# A nanobody against a DUF2262 domain

A loop tryptophan, leading into a glycine, a histidine and another tryptophan, marked the binding site on this DUF2262 domain-containing protein from Burkholderiales. All structures here were predicted, and every verdict on binding was computed from them rather than measured.

Target: MDHPVLGRLEPDPQISGELAGSVTLNGATIELRIEPGEDTLEATLASASHAVTSLADLDARCRALAAAEFLGSYNSDWRFGARDQADGTTETFEKPLLDAAGFAAALQPVALDVRGARSLGLSYGDGDMFWGHWVRVGSFDGPGFEDTHVSLEG

Starting nanobody: QVQLVESGGGLVQAGASLRLSCAASGSISDDDDYIMGWYRQAPGKQRELVAAIKEKKRMRNYADSVKGRFTISRDRAKNMVYLQMNSLKPEDTAVYYCNFDLIAEPYGEESWGQGTQVTVSS

Here is the predicted structure of the unmutated complex.
Amino acid sequence: MDHPVLGRLEPDPQISGELAGSVTLNGATIELRIEPGEDTLEATLASASHAVTSLADLDARCRALAAAEFLGSYNSDWRFGARDQADGTTETFEKPLLDAAGFAAALQPVALDVRGARSLGLSYGDGDMFWGHWVRVGSFDGPGFEDTHVSLEG
Amino acid sequence: QVQLVESGGGLVQAGASLRLSCAASGSISDDDDYIMGWYRQAPGKQRELVAAIKEKKRMRNYADSVKGRFTISRDRAKNMVYLQMNSLKPEDTAVYYCNFDLIAEPYGEESWGQGTQVTVSS
């Protein structure tokens, strides 16, 4: 289907009930995924349109929420590690300390998902901060983000 | 989806050792990009990382509180991950959870075991 704000949307070939498209965020193309779930398609598309219209502001808020949640564990835990070598020795590694701004800047947006009228999330590549996890910032109350969940996902 | 079953928890005295085991079942390809780990949660606290392993990159890490005492290891042939816990302290008392995170597009998978209780008495 063609949507005036969301552009071209097509059924996902592998995920039943999802529509797939793309949107632009700060010059980069990211995936758009839409699933009505228990809501109408119209209500879901309206929520998606609202999110896309304000996407740059939404991105900035999501990066701040991700930093608030995970900067501490990155600096204390995930930036460290050890790698086992073929000769039976172990070599340690340590990534740089980050501040909140550095953490936020390292996130690489990859997808916006909109699920029904009130659930949405932005997913980010982790910039190798968490060994290749995705960082997802979700809202259960639309783009207001008063009822949020931030997670490391695979 | 990968299913995880922990075992090896129990009640021990401070200074003792325990070995936790996590049996993974389900479809795991040799080419899959994944991270396995152990987390723990004490009453009234948030779940925290104990140890993580990304075997394909031969990478491991530990929380500061357990470095030098705990060792994570992976047996790919048996589809097992272990946590060897030495010099246990009362502060190590928690429910320990095995975790498997498959890194994949369009969506990864996140799996958790039901947990195993470790209690360390003085």

Numbering is sequential along each chain. Binder CDR1 and CDR2 gathered around that tryptophan, target W131, while CDR3 reached toward the target's C-terminal G154. Each variant was made by editing the incumbent, the best binder so far.

## 1. R58H and R60K

In CDR2, R58 and R60 paired backbones with target D84 and A82, respectively, and R60 salt-bridged D84. The predicted affinity class was severely compromised. No reliable pose emerged, so these substitutes may not have reproduced the arginines' reach.

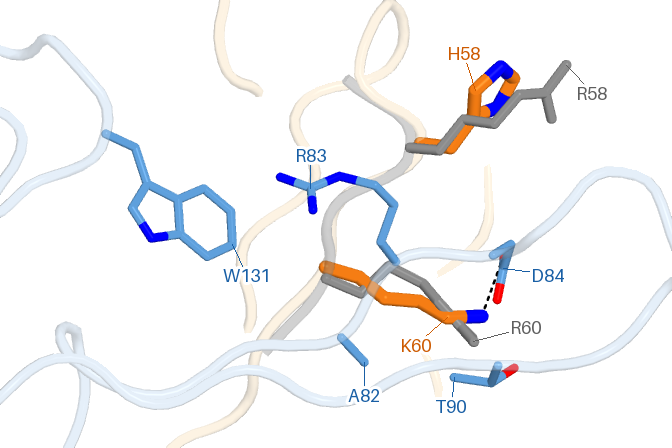
R60K and R58H by target A82, R83 and D84, with old side chains gray, new ones orange and target residues blue. These views use one predicted model apiece and draw its polar contacts as dashes; the text goes by what most predictions agree on, which may be fewer bonds.

## 2. K57A and L102I

CDR2's K57 hydrogen-bonded target R83 through its backbone; CDR3's L102 grazed target G154. The incumbent's predicted affinity was essentially retained. Both contacts survived, suggesting that neither needed the original side chain.

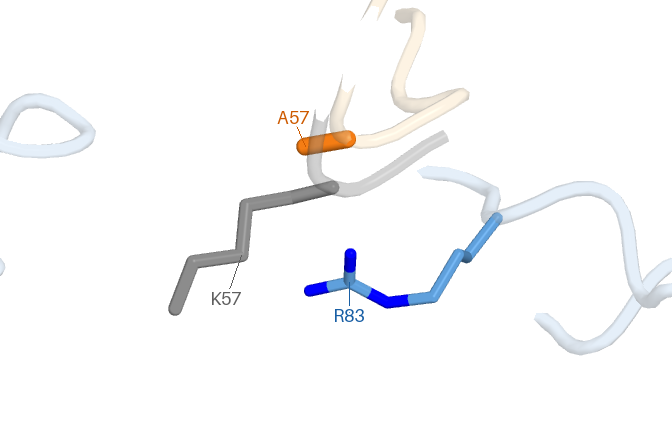
K57A beside target R83.

## 3. R60Y and E110K

R60 held its salt bridge to target D84, while E110 in CDR3 skimmed target L152. The predicted effect on binding was positive, making this the incumbent. Y60 kept the backbone pairing, lay against target A82 and D84, and hydrogen-bonded D84; K110 bonded to target L152's backbone. Either the added packing or the new bonding could have helped.

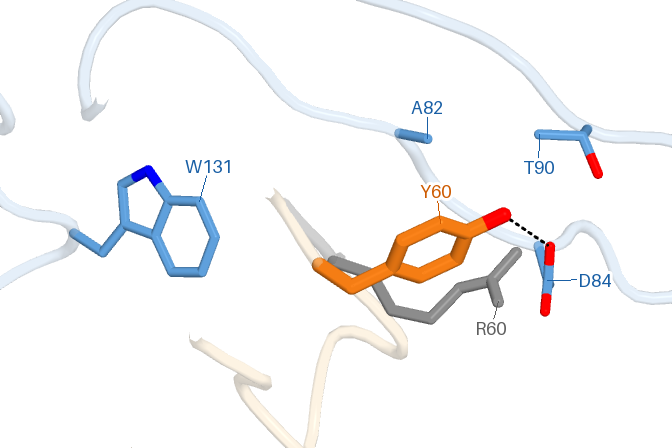
R60Y with target A82, D84, T90 and W131.

## 4. I35V, Y60R and K110D

CDR1's I35 touched target W131 and H133, Y60 covered target A82 and D84, and K110 bonded to target L152. Modelled affinity was badly compromised. V35 added target W78 and R60 regained its salt bridge, but the ring's packing and the L152 bond vanished. D110 also brought negative charge toward target E153, a possible further cost.

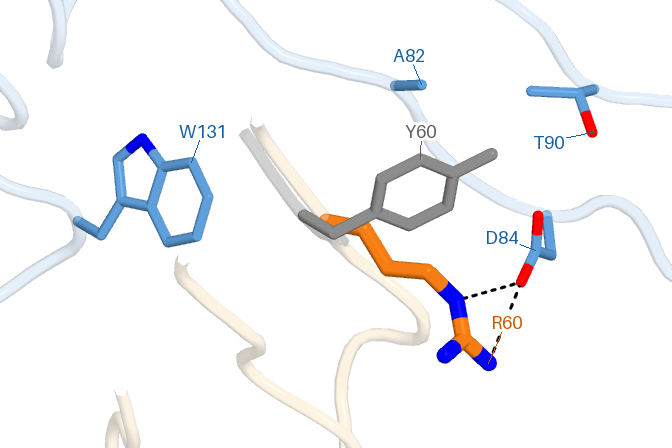
Y60R with target A82, D84, T90 and W131.

## 5. D101Y and L102V

In CDR3, D101 hydrogen-bonded target H133, and L102 brushed target G154. Predicted affinity fell far below the incumbent's. The pose was uncertain; a large ring at 101 may have fitted poorly.

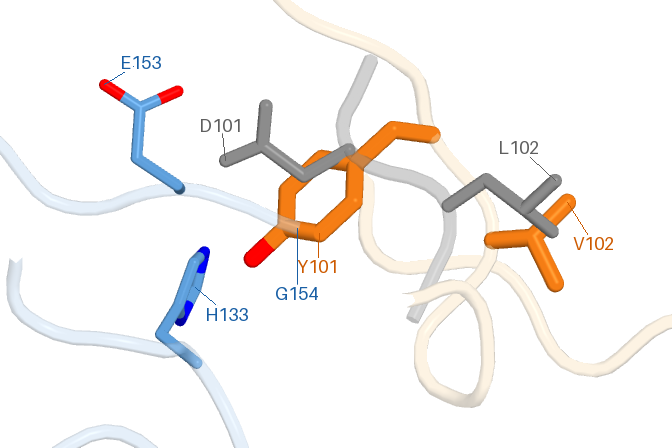
D101Y and L102V laid onto the earlier design's pose, near target H133, E153 and G154.

## 6. R58G, Y60N and I103W

R58 and Y60 paired with the target's A82–D84 stretch, and CDR3's I103 rested on target G132, H133 and G154. The computed effect on binding was strongly negative. Without a dependable pose, glycine's flexibility, the lost tyrosine and tryptophan's bulk all remained suspects.

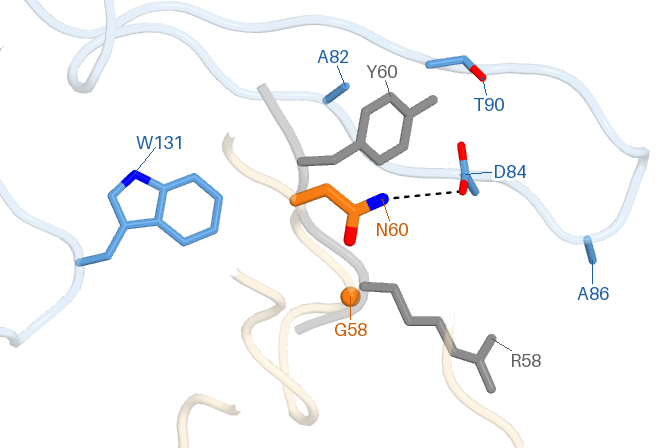
Y60N and R58G near target A82, D84 and A86.

## 7. I35M and L102M

I35 leaned on target W131 and H133, while L102 hardly reached target G154. Predicted affinity was heavily compromised. No convincing complex formed, leaving the cause unexplained.

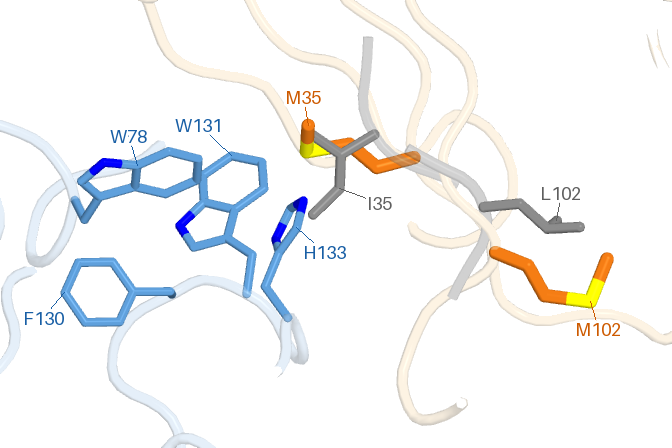
I35M and L102M with target W78, F130, W131 and H133.

## 8. I103Y and Y107N

I103 lay against target G132, H133 and G154; CDR3's Y107 touched target I15 and R33 and hydrogen-bonded E18. Expected affinity dropped steeply from the incumbent's. The binder could not be placed reliably, perhaps through crowding at 103 or lost aromatic surface at 107.

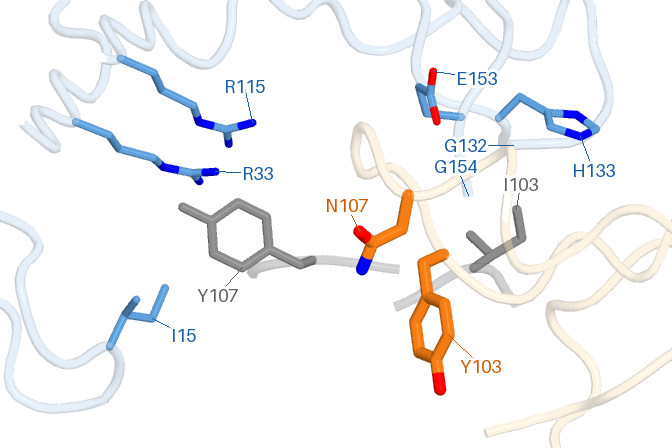
Y107N and I103Y laid onto the earlier design's pose, near target I15, R33, G132 and H133.

## 9. Y107F and K110V

Y107 bonded to target E18, and K110 to target L152's backbone. The predicted effect on binding was positive, and both edits were kept. F107 moved onto target S123 and W134, binder V110 met target E153, and binder A104 gained a backbone bond to W134. Losing the hydroxyl may have favored this less polar seat, though neither edit was isolated.

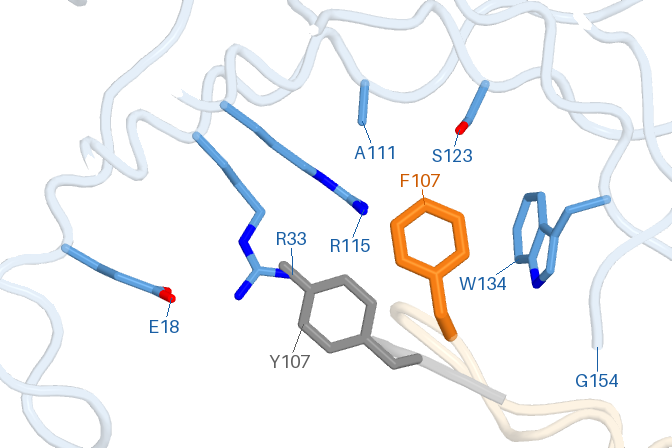
Y107F among target E18, R33, S123 and W134.

## 10. I35L and M59D

I35 contacted target W131 and H133; CDR2's M59 nestled among target R83, F93 and W131. The predicted affinity class was severely compromised. No trustworthy pose resulted; shedding water from a carboxylate beside aromatic rings may have been too costly in this background.

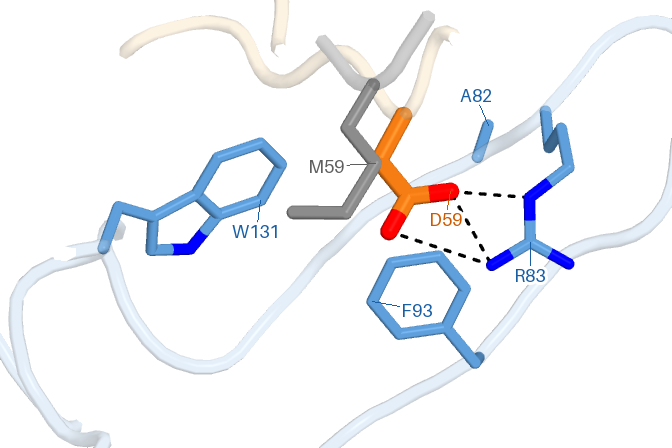
M59D with target A82, R83, F93 and W131.

## 11. I35L, M59D and I103F

I35 and M59 flanked target W131, and I103 touched target G132, H133 and G154. Computed affinity was greatly diminished versus the incumbent. The pose stayed uncertain, so phenylalanine at 103 did not rescue the preceding pair.

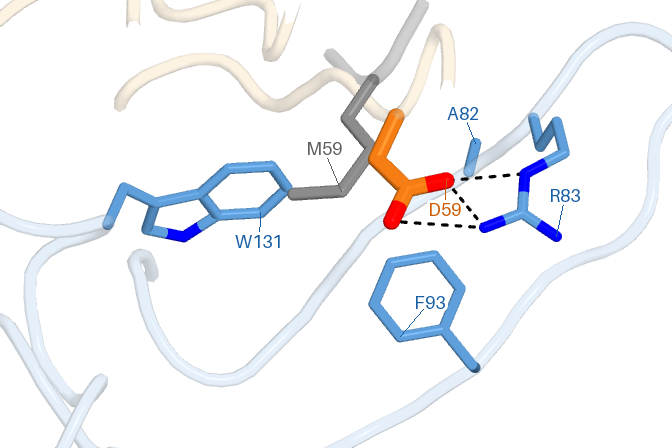
M59D near target R83, F93 and W131.

## 12. Y60R and F107Y

Y60 covered target A82 and D84, and F107 sat on target S123 and W134. The modelled effect of these reversions on binding was strongly negative. R60 salt-bridged D84 and Y107 returned to target R33, apparently poor compensation for the rings' former packing.

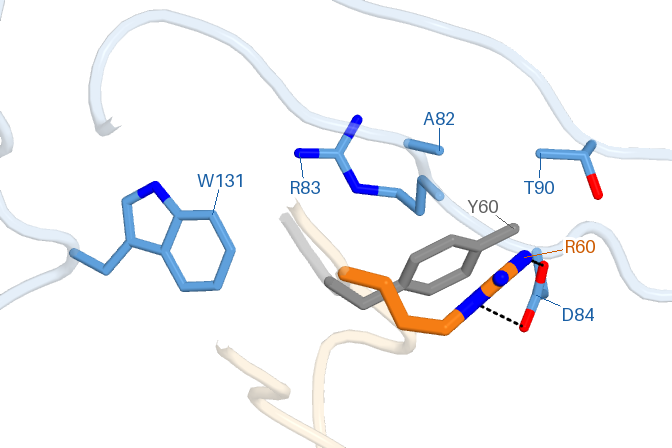
Y60R with target A82, R83 and D84.

## 13. D101Y and V110E

D101 bonded to target H133, and binder V110 touched target E153. Predicted affinity was plainly compromised. Y101 contacted target H133 and E153 and bonded to W134's backbone, but binder I103 and G108 lost hold of target G154. E110 sat close to E153, so repulsion may have contributed.

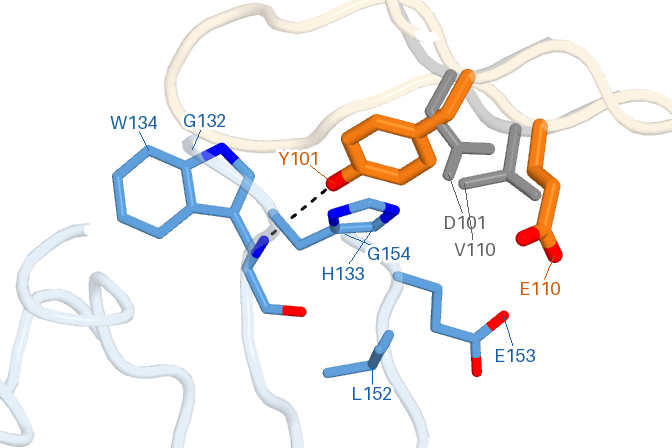
D101Y and V110E near target H133, W134, E153 and G154.

## 14. I35L, M59D and D101L

I35 touched target W131 and H133, M59 met target R83, F93 and W131, and D101 bonded to H133. Predicted affinity improved over the incumbent, and all three edits were carried forward. L35 kept W131, D59 salt-bridged R83, and L101 settled on target G132, H133 and G154. Binder framework Y39 gained target W78 and H133.

Only D101L distinguished this from variant 10, so it accounted for the rescue. Leucine probably suited a surface that aspartate covered poorly; whether the other edits helped remained unknown.

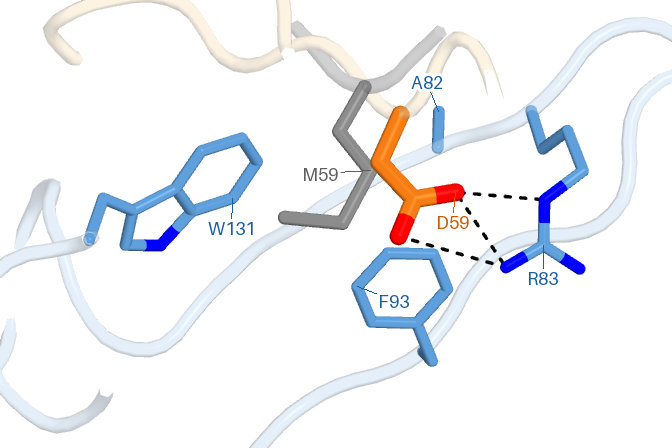
M59D beside target R83, F93 and W131.

## 15. L101F and P106K

L101 covered target G132, H133 and G154, and CDR3's P106 touched target V110. The expected effect on binding was strongly negative. No credible pose emerged. Another ring at 101 may have been too bulky, or removing proline may have loosened the loop.

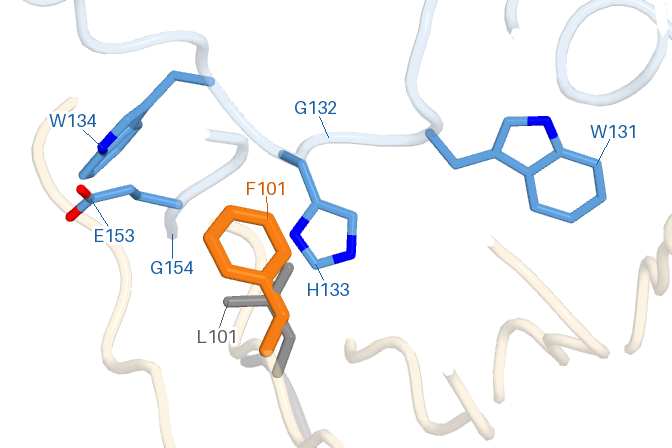
L101F with target G132, H133, W134 and G154.

## 16. Y60R and F107G

Y60 spanned target A82, R83 and D84; F107 lay on target V110, A111, S123 and W134. Modelled affinity was badly compromised. R60 restored the salt bridge, but G107 only skimmed W134. Stripping away both rings probably sacrificed too much packing.

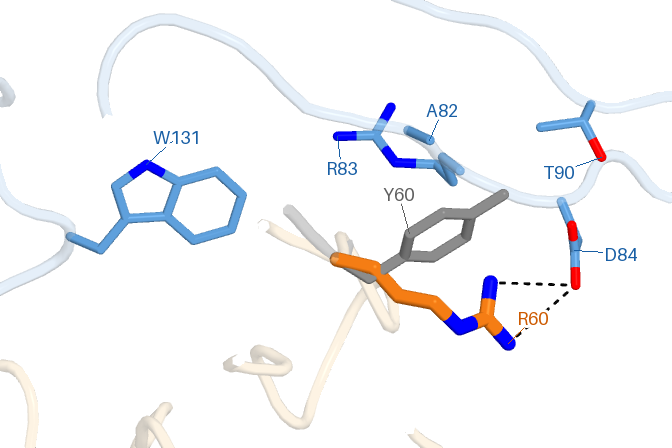
Y60R near target A82, R83, D84 and T90.

## 17. L35P and Y60R

L35 rested on target W131, and Y60 along target A82–D84. Predicted affinity sank far below the incumbent's. The pose was unreliable; proline may have distorted CDR1, compounding the tyrosine's loss.

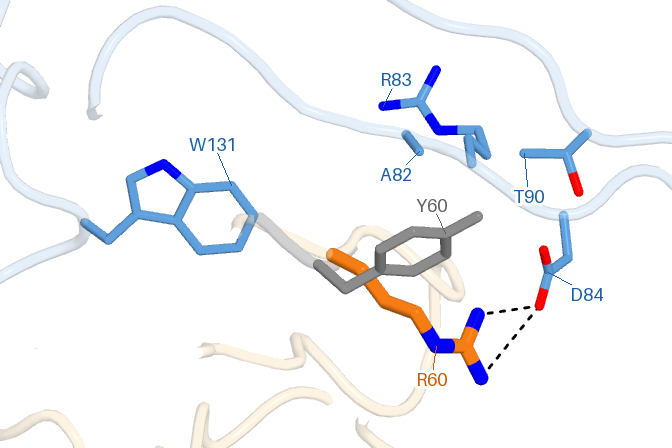
Y60R with target A82, D84 and W131.

## 18. N61Y, I103V and F107L

CDR2's N61 touched target W131, I103 met target G132, and F107 occupied the patch by target W134. The computed effect on binding was strongly negative. Y61 added target D77 and W78, but V103 nearly lost G132 and L107 lost target A111. Binder D64 also sat near the like-charged D77. Thinner packing and repulsion plausibly outweighed the gains.

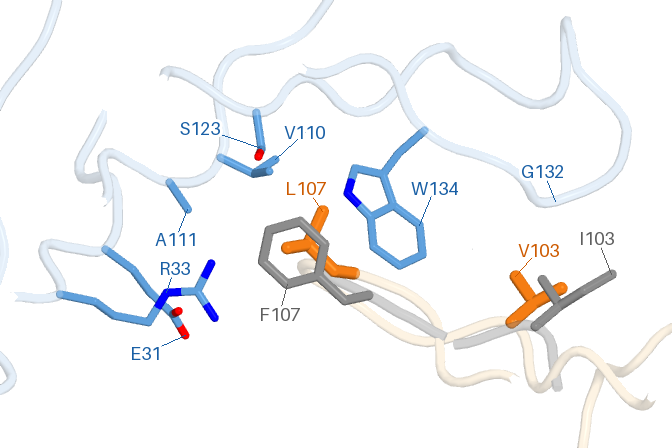
F107L and I103V near target V110, A111, S123, G132 and W134.

## What the target favored

Variant 14 was best overall, predicted to bind far better than the start, with a confidently modelled interface. Its net edits were I35L, M59D, R60Y, D101L, Y107F and E110V.

Final nanobody: QVQLVESGGGLVQAGASLRLSCAASGSISDDDDYLMGWYRQAPGKQRELVAAIKEKKRDYNYADSVKGRFTISRDRAKNMVYLQMNSLKPEDTAVYYCNFLLIAEPFGEVSWGQGTQVTVSS

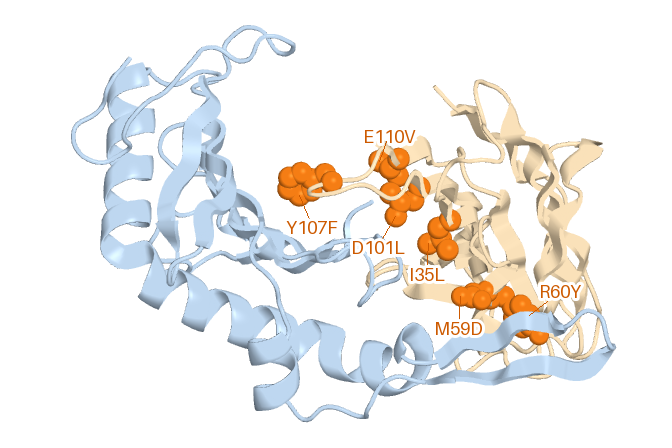
The final complex, target pale blue and binder pale orange, with side chains that differ from the start as orange spheres.

The predictions favored tyrosine at binder 60, combining backbone pairing with packing along target A82–D84; leucine at 101 against target G132, H133 and G154; and phenylalanine at 107 beside target W134. Binder L35, K54, D59 and N61 surrounded target W131, I103 covered target G132, and framework Y39 and L49 met target W78. Binder 57 tolerated alanine.

The predictions argued against restoring arginine at 60, aromatic rings at 101 or 103, smaller residues at 107, acids at 110 near target E153, and the L35–D59 pair without L101. Because edits came in groups, most of these preferences remained inferences.